Q: What chemical problem does this site on the ANTAR domain-containing protein from Streptomyces pose for an antibody?

A: The surface is largely helical and mixes hydrophobic side chains with acidic, basic and neutral polar ones. A binder has to cover the greasy parts while leaving each polar group a partner or access to water. All structures and outcomes here are computed, so a change in binding is a prediction rather than a measurement.

Q: Here is the target sequence: MRQAVDSHARIDQALGILIATHRMTPAAGFEVMREVSQRTNIKLHTVAETVIGWALGQSLPESVGQELEAAVQRRSREQDSPDVETG

And here is the starting antibody Fv: VH: QVQLQQSGPRLVRPSQTLSLTCAISGDSVDDTYVFWSWIRQSPSRGLEWLGRTIKISAWSNYYAVSVKSRITVNPDTSRNQFTLQLNSVTPEDTALYYCARAVYPIDDSEYFEYWGQGTLVTVSS VL: QSALTQPASVSGSPGQSITISCTGTSSDIGYYNYVSWYQQHPDKAPKVLLYDVSSRASGVSSRFSGSKSGNTASLTISGLQAEDQADYHCSSYASDGTLVFGGGTKLTVL

Co-folded model of the target and the binder:
Amino acid sequence: MRQAVDSHARIDQALGILIATHRMTPAAGFEVMREVSQRTNIKLHTVAETVIGWALGQSLPESVGQELEAAVQRRSREQDSPDVETG
Amino acid sequence: QVQLQQSGPRLVRPSQTLSLTCAISGDSVDDTYVFWSWIRQSPSRGLEWLGRTIKISAWSNYYAVSVKSRITVNPDTSRNQFTLQLNSVTPEDTALYYCARAVYPIDDSEYFEYWGQGTLVTVSS
Amino acid sequence: QSALTQPASVSGSPGQSITISCTGTSSDIGYYNYVSWYQQHPDKAPKVLLYDVSSRASGVSSRFSGSKSGNTASLTISGLQAEDQADYHCSSYASDGTLVFGGGTKLTVL
Repeated sequence: MRQAVDSHARIDQALGILIATHRMTPAAGFEVMREVSQRTNIKLHTVAETVIGWALGQSLPESVGQELEAAVQRRSREQDSPDVETG
Repeated sequence: QVQLQQSGPRLVRPSQTLSLTCAISGDSVDDTYVFWSWIRQSPSRGLEWLGRTIKISAWSNYYAVSVKSRITVNPDTSRNQFTLQLNSVTPEDTALYYCARAVYPIDDSEYFEYWGQGTLVTVSS
Repeated sequence: QSALTQPASVSGSPGQSITISCTGTSSDIGYYNYVSWYQQHPDKAPKVLLYDVSSRASGVSSRFSGSKSGNTASLTISGLQAEDQADYHCSSYASDGTLVFGGGTKLTVL
């Protein structure tokens, strides 16, 4: 049903782009892409491909760009990662 | 044909630590982008998500606010399992505990297609 | 107590359609489209029926359908059958990254 191996590779590549461009943890970058996917109603692997294309010089669709910026800003201002805190 | 096999005690005294293990077959706990989760069920509260661990580049854990101060979920790659540790239990922690695996978040879903058999834990003196 | 509100019980006759509602706050169910539905028979683990509001899990009958409008998600079971008698749970991914469940609905088939 789902594209396991190729989709993992695309998500990894897009995550690397977000880490490099926005200085966020891998967990935070993953949650950013999930938020963008859900708010645009575009599947996660397609969001990842869109981010990869943007890094290669393609235009970023306006809706994806707006939601991406908002999600990144929300994570940066919170200072909290989705990571666990013990006790 | 992923299977989750739970083990752990059925009776725990108040103030002690509840420890449960979920052994995995047909998959690796070390897979990236998989939510390895604990969920409990009681008559008064129904199903309650407790928390999960996921491997991205490193392990990342996230827990429900209600148990955040007392819970730890740990992967054990050498034994292909993950564990629940819940400290300072009270009778309100009496529940049927499940481990569960969310099917790939590629489509953004944290839904659980694979569940352990359940472990009924009673917290009583 | 549950973040999501479901009716405690619902009943229907064989062949009828029934709908189970699942309502929460915008932060608990309205922010994302991560709504799933689980069926649970006595003494068994929950079994996923729907995910992403309306997508059916593998092997799930097309008699099960889902929808969401605003802060309310709905599970509809058409052509009700005796084996549909079970507990039904909704879940959603909340805006804070936690997963929340409804209180559950007992479906009785009369």

How do we refer to their residues?

A: Antibody residues carry HC or LC for heavy or light chain, and unprefixed residues belong to the target. Numbering is sequential along each chain. Each variant is compared with the parent sequence, meaning the best design so far.

Q: What does HC serine 60 to leucine do?

A: It is predicted to weaken binding. The serine only grazes Ala27, and with leucine the complex cannot be modelled reliably. A bulkier, nonpolar side chain may fit poorly at this edge of the interface. Serine stays.

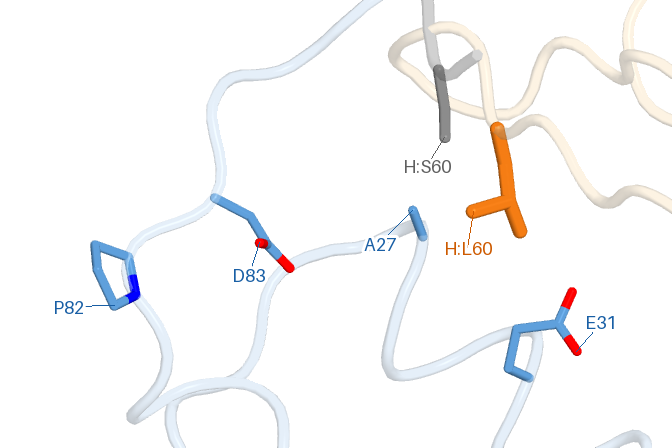
HC serine 60 to leucine, with the old side chain gray, the new one orange, and target Ala27, Glu31, Pro82 and Asp83 blue. In every panel, a dashed line is a polar contact in that particular model; the text goes by what most predictions agree on, which may be fewer bonds.

Q: And HC tyrosine 33 to phenylalanine?

A: This replacement is predicted to weaken binding too, and is dropped. The tyrosine rests against His8, Ile11, Asp12 and Phe30 and hydrogen bonds to Asp12. Phenylalanine keeps the ring but lacks the hydroxyl, so losing that bond is the likely cost, although the variant has no dependable structure to confirm it.

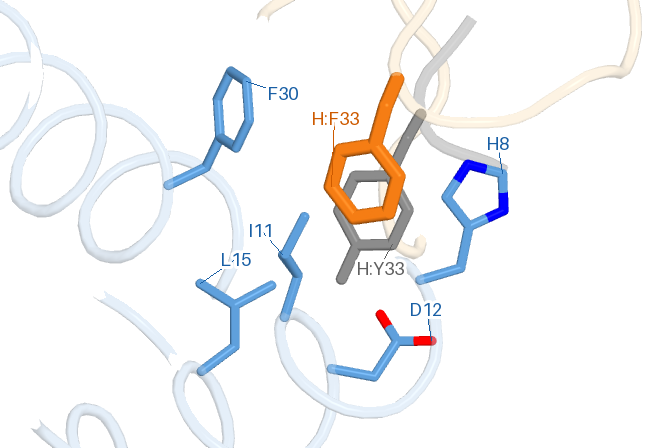
HC tyrosine 33 to phenylalanine, with target His8, Ile11, Asp12, Leu15 and Phe30.

Q: How does LC tyrosine 93 to isoleucine fare?

A: Predicted binding is about the same, so tyrosine remains. It hydrogen bonds to Glu31 and lies against Arg34, whereas isoleucine makes no consistent contact. HC Ile56 also loses contact with Ala27. These interactions seem dispensable in this parent sequence.

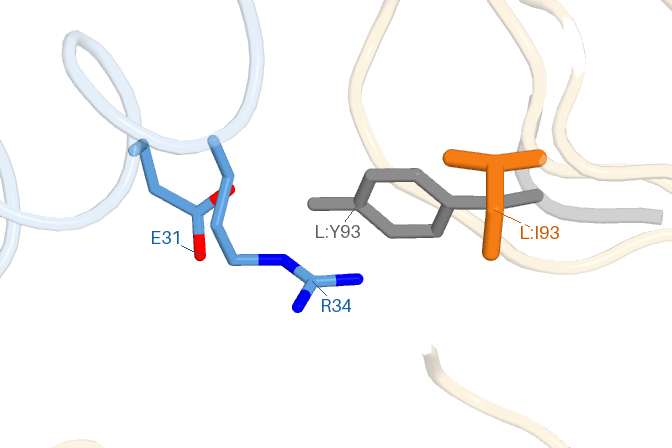
LC tyrosine 93 to isoleucine, with target Glu31 and Arg34.

Q: What about HC tyrosine 104 to leucine?

A: It is predicted to leave binding essentially unchanged. The tyrosine has no regular partner, while leucine settles against Phe30. That hydrophobic pairing is chemically reasonable, but it brings no evident advantage and is not kept.

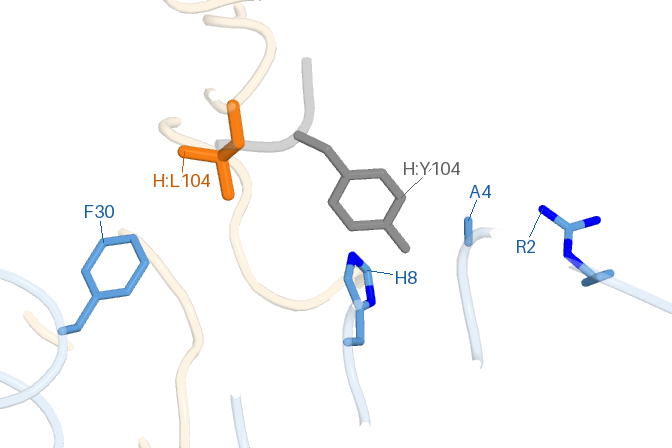
HC tyrosine 104 to leucine, with target Arg2, Ala4, His8 and Phe30.

Q: What happens with LC tyrosine 31 to glycine?

A: Predicted binding hardly moves. The tyrosine's hydrogen bond to Glu35 and contact with Arg39 disappear, as does the contact between HC Ile56 and Ala27. The glycine backbone instead hydrogen bonds to Asn41, which may compensate. The parent sequence is still the starting design.

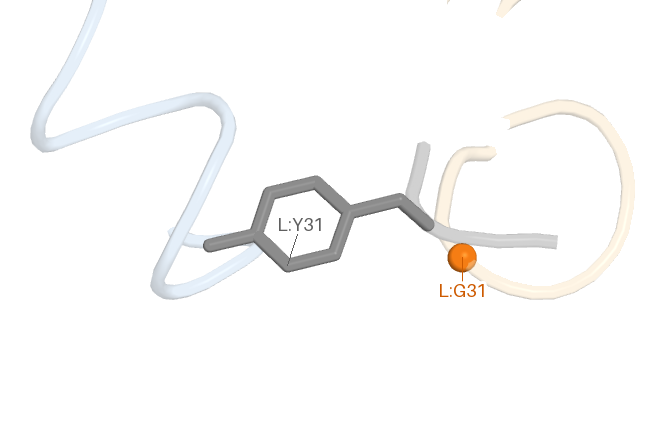
LC tyrosine 31 to glycine, with the old binder overlaid on the new pose.

Q: And HC glutamate 110 to tyrosine?

A: This is predicted to strengthen binding, and the variant becomes the parent sequence. The glutamate only brushes Arg34, and the tyrosine has no lasting target contact. Elsewhere, HC Phe35 leaves Arg34, HC Ile56 leaves Ala27, and HC Arg52 loses its salt bridge to Glu31. The contacts do not explain the gain, though removing a negative charge might contribute.

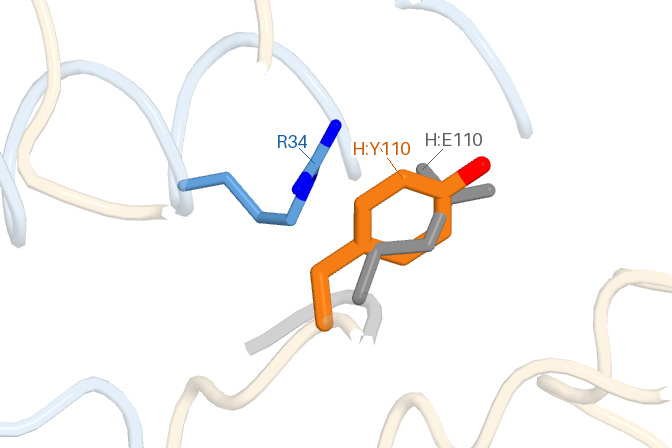
HC glutamate 110 to tyrosine, with target Arg34.

Q: What does HC tyrosine 33 to phenylalanine do in this new parent sequence?

A: Here it is predicted to weaken binding greatly. The tyrosine sits against Ile11, Asp12 and Phe30, still hydrogen bonding to Asp12, and the variant again cannot be placed with confidence. A loss in both backgrounds supports the inference that the hydroxyl matters as a partner for the carboxylate. Tyrosine stays.

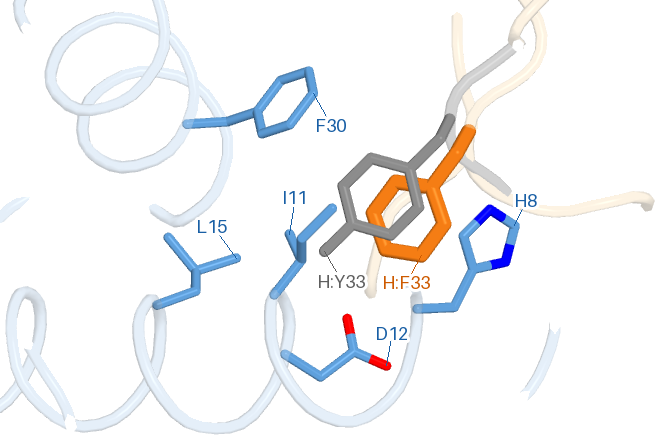
HC tyrosine 33 to phenylalanine, overlaid on the earlier design's pose, with target His8, Ile11, Asp12, Leu15 and Phe30.

Q: How about LC tyrosine 31 to asparagine?

A: It is predicted to weaken binding sharply and is discarded. The tyrosine hydrogen bonds to Glu35 and lies along Glu35 and Arg39, while asparagine yields no trustworthy arrangement. Losing the ring cannot be the whole explanation, because glycine is tolerated in the starting design. Either asparagine is particularly unsuitable, or this parent sequence may depend more on the tyrosine.

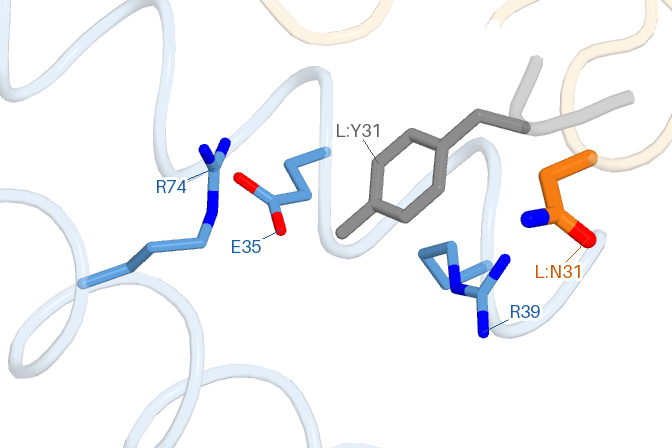
LC tyrosine 31 to asparagine, overlaid on the earlier design's pose, with target Glu35, Arg39 and Arg74.

Q: What comes of HC lysine 55 to tyrosine?

A: The replacement is predicted to strengthen binding and is carried forward. Neither side chain consistently touches the target. HC Phe35 regains Arg34, while HC Tyr104 loses the contacts it has with Phe30 and Arg34 in the parent sequence, and LC Tyr93 loses a hydrogen bond to Arg34. The effect may be indirect, through charge or the shape of the second HC binding loop, but the contacts do not settle it.

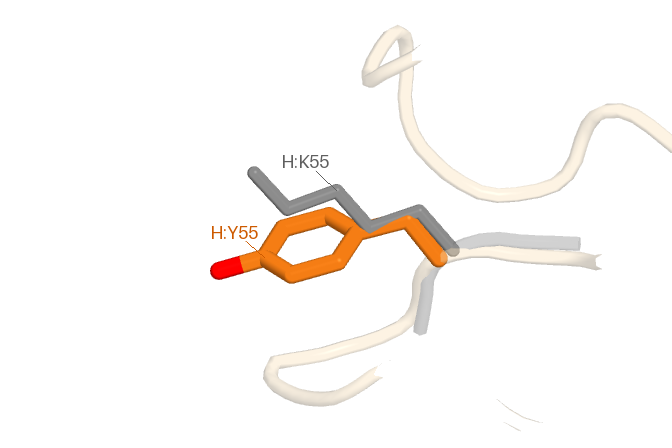
HC lysine 55 to tyrosine, with no target residue near enough to show.

Q: And LC tyrosine 34 to threonine?

A: Binding is predicted to weaken substantially, so tyrosine is retained. It lies against Arg34 and Gln38 and hydrogen bonds to Arg34. Threonine keeps only the Gln38 contact, and neighboring LC Asn33 loses its backbone hydrogen bond to Gln38. Although threonine also has a hydroxyl, it is probably too short to span this stretch of helix.

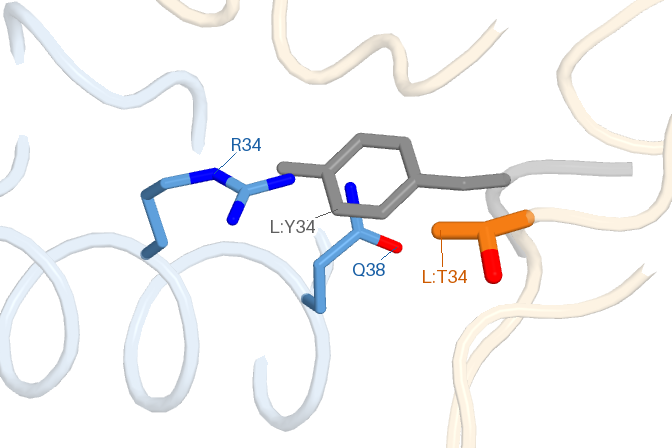
LC tyrosine 34 to threonine, with target Arg34 and Gln38.

Q: What does HC proline 105 to alanine do?

A: It is predicted to strengthen binding and joins the parent sequence. Both residues rest against Phe30. LC Tyr93 recovers its hydrogen bond to Arg34, while LC Tyr34 loses its own and HC Phe35 loses contact with Phe30. Alanine may free the backbone of the third HC binding loop while keeping a small nonpolar surface against the target's ring.

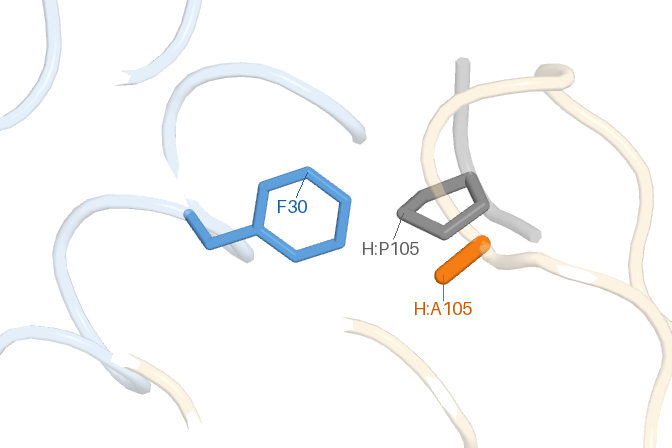
HC proline 105 to alanine, with target Phe30.

Q: How does HC phenylalanine 35 to tyrosine compare?

A: Predicted binding stays about level, and phenylalanine remains. Its packing against Arg34 gives way to hydrogen bonds with Glu31 and Arg34, and HC Asp107 gains one to His8. However, HC Tyr62 leaves Pro82, HC Ile106 leaves Phe30, and HC Asp108 loses its hydrogen bond to Ser37. The gains and losses plausibly cancel.

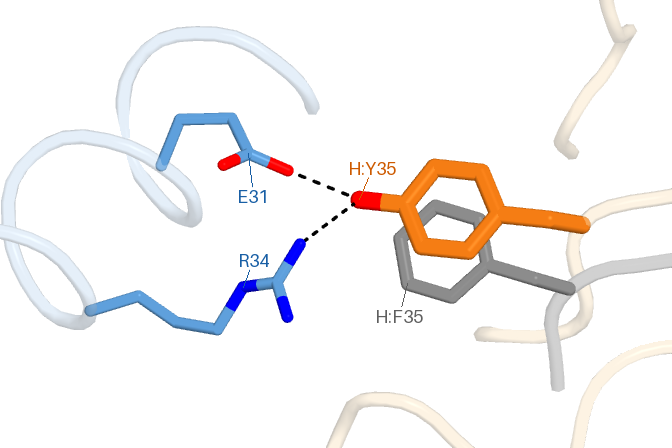
HC phenylalanine 35 to tyrosine, with target Glu31 and Arg34.

Q: And HC tyrosine 110 to serine?

A: No appreciable change in binding is predicted, so tyrosine stays. Each side chain merely skims Arg34. Since serine does about as well, the earlier gain here probably owes more to removing glutamate than to adding a ring.

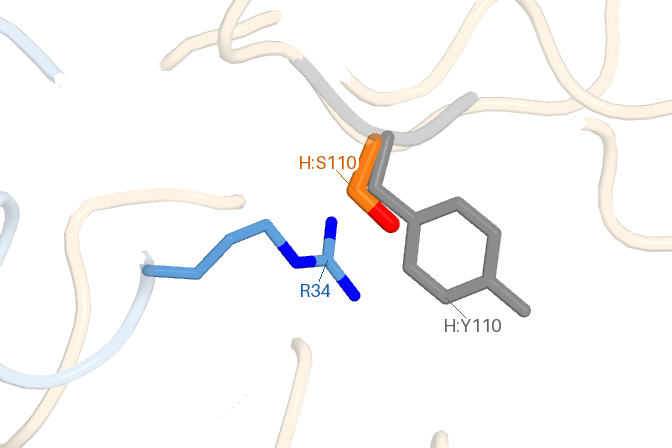
HC tyrosine 110 to serine, with target Arg34.

Q: What about HC phenylalanine 35 to glutamine?

A: This is predicted to weaken binding and is not kept. Phenylalanine lies against Arg34, whereas glutamine finds no stable partner. HC Ala105 and HC Ile106 lose Phe30, and HC Tyr62 loses Pro82. New hydrogen bonds, joining HC Asp108 to Gln38 and LC Tyr34 to Arg34, apparently fail to compensate. With tyrosine tolerated, this position seems to prefer an aromatic ring.

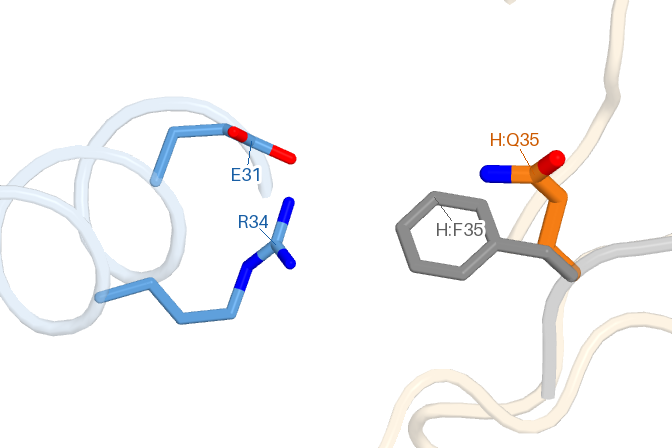
HC phenylalanine 35 to glutamine, with target Glu31 and Arg34.

Q: What happens with HC tryptophan 59 to asparagine?

A: Binding is predicted to weaken severely, so tryptophan stays. It has only glancing contact with Glu85 and Thr86, and the variant's placement is uncertain. Such light contact does not explain the loss. The large ring might instead support the antibody's own loop.

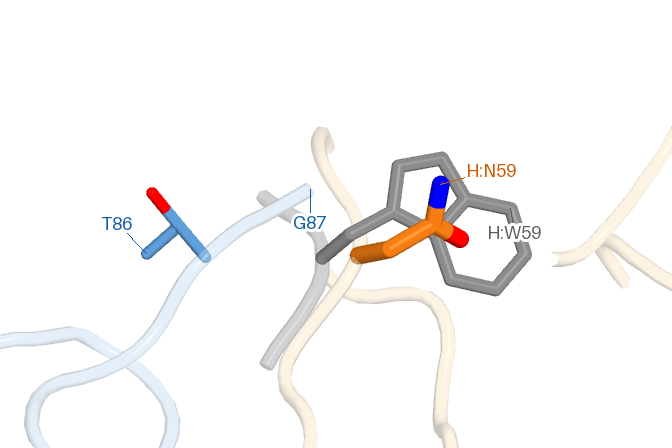
HC tryptophan 59 to asparagine, overlaid on the earlier design's pose, with target Thr86 and Gly87.

Q: And HC asparagine 61 to tyrosine?

A: It is predicted to leave binding much as it is, and asparagine remains. The asparagine grazes Pro82, while tyrosine brushes the stretch from Asp83 to Thr86. HC Phe35 and LC Tyr93 stop packing against Arg34, and HC Tyr62 leaves Pro82. Wider but faint contact seems to offer no net benefit.

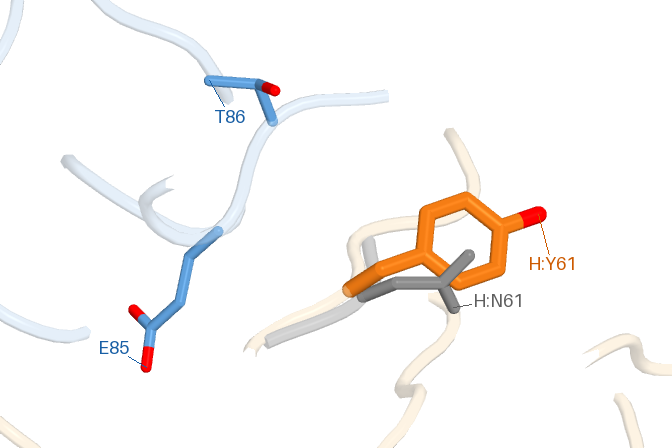
HC asparagine 61 to tyrosine, with target Glu85 and Thr86.

Q: How does HC alanine 105 to glutamine fare?

A: The replacement is predicted to weaken binding, so alanine stays. Alanine sits against Phe30, but glutamine holds no persistent contact. HC Phe35 picks up Phe30, while HC Ile106 loses it and HC Tyr62 loses Pro82. A longer, polar side chain probably suits this hydrophobic spot less than compact alanine does.

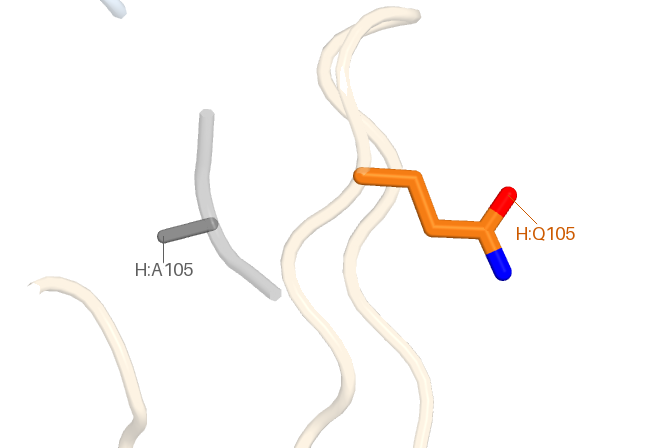
HC alanine 105 to glutamine, with the old binder overlaid on the new pose.

Q: Which design comes out best overall?

A: It combines HC glutamate 110 to tyrosine, HC lysine 55 to tyrosine and HC proline 105 to alanine. Together they are predicted to strengthen binding greatly over the start, and the interface is modelled with confidence.

Its sequence is: VH: QVQLQQSGPRLVRPSQTLSLTCAISGDSVDDTYVFWSWIRQSPSRGLEWLGRTIYISAWSNYYAVSVKSRITVNPDTSRNQFTLQLNSVTPEDTALYYCARAVYAIDDSYYFEYWGQGTLVTVSS VL: QSALTQPASVSGSPGQSITISCTGTSSDIGYYNYVSWYQQHPDKAPKVLLYDVSSRASGVSSRFSGSKSGNTASLTISGLQAEDQADYHCSSYASDGTLVFGGGTKLTVL

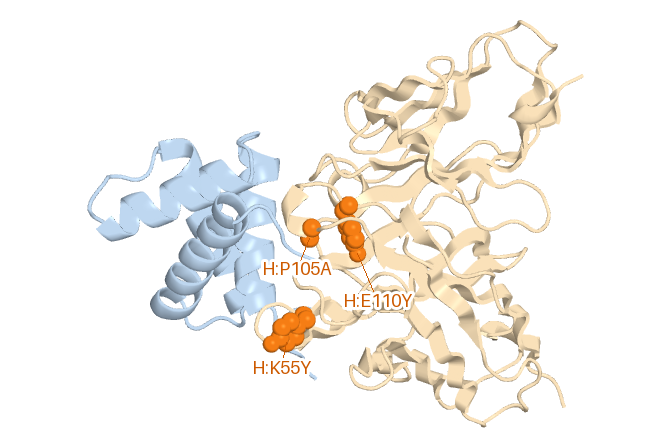
The whole final complex, with the target pale blue, the binder pale orange, and side chains that differ from the start as orange spheres.

Q: What does this target want from a binder?

A: The predictions favor nonpolar cover around Phe30, supplied by HC Tyr33, HC Ile56, HC Ala105 and HC Ile106. HC position 33 prefers tyrosine, whose hydroxyl can pair with Asp12, and HC position 105 does best with alanine among the residues tried.

Along the polar helix from Glu31 to Arg39, they favor aromatic side chains: phenylalanine or tyrosine at HC position 35 beside Arg34, and LC Tyr34 across Arg34 and Gln38. LC Tyr31 and LC Tyr93 add hydrogen bonds there, though each tolerates a replacement in the starting design. HC Asp108 hydrogen bonds to Ser37 and the Leu44 backbone, and HC Arg52 forms a salt bridge with Asp83, but no variant tests either position.

Away from close contact, the predictions favor keeping HC Trp59, choosing tyrosine over lysine at HC position 55, and avoiding glutamate at HC position 110. They disfavor leucine at HC position 60, phenylalanine at HC position 33, glutamine at HC positions 35 and 105, asparagine at LC position 31 and threonine at LC position 34.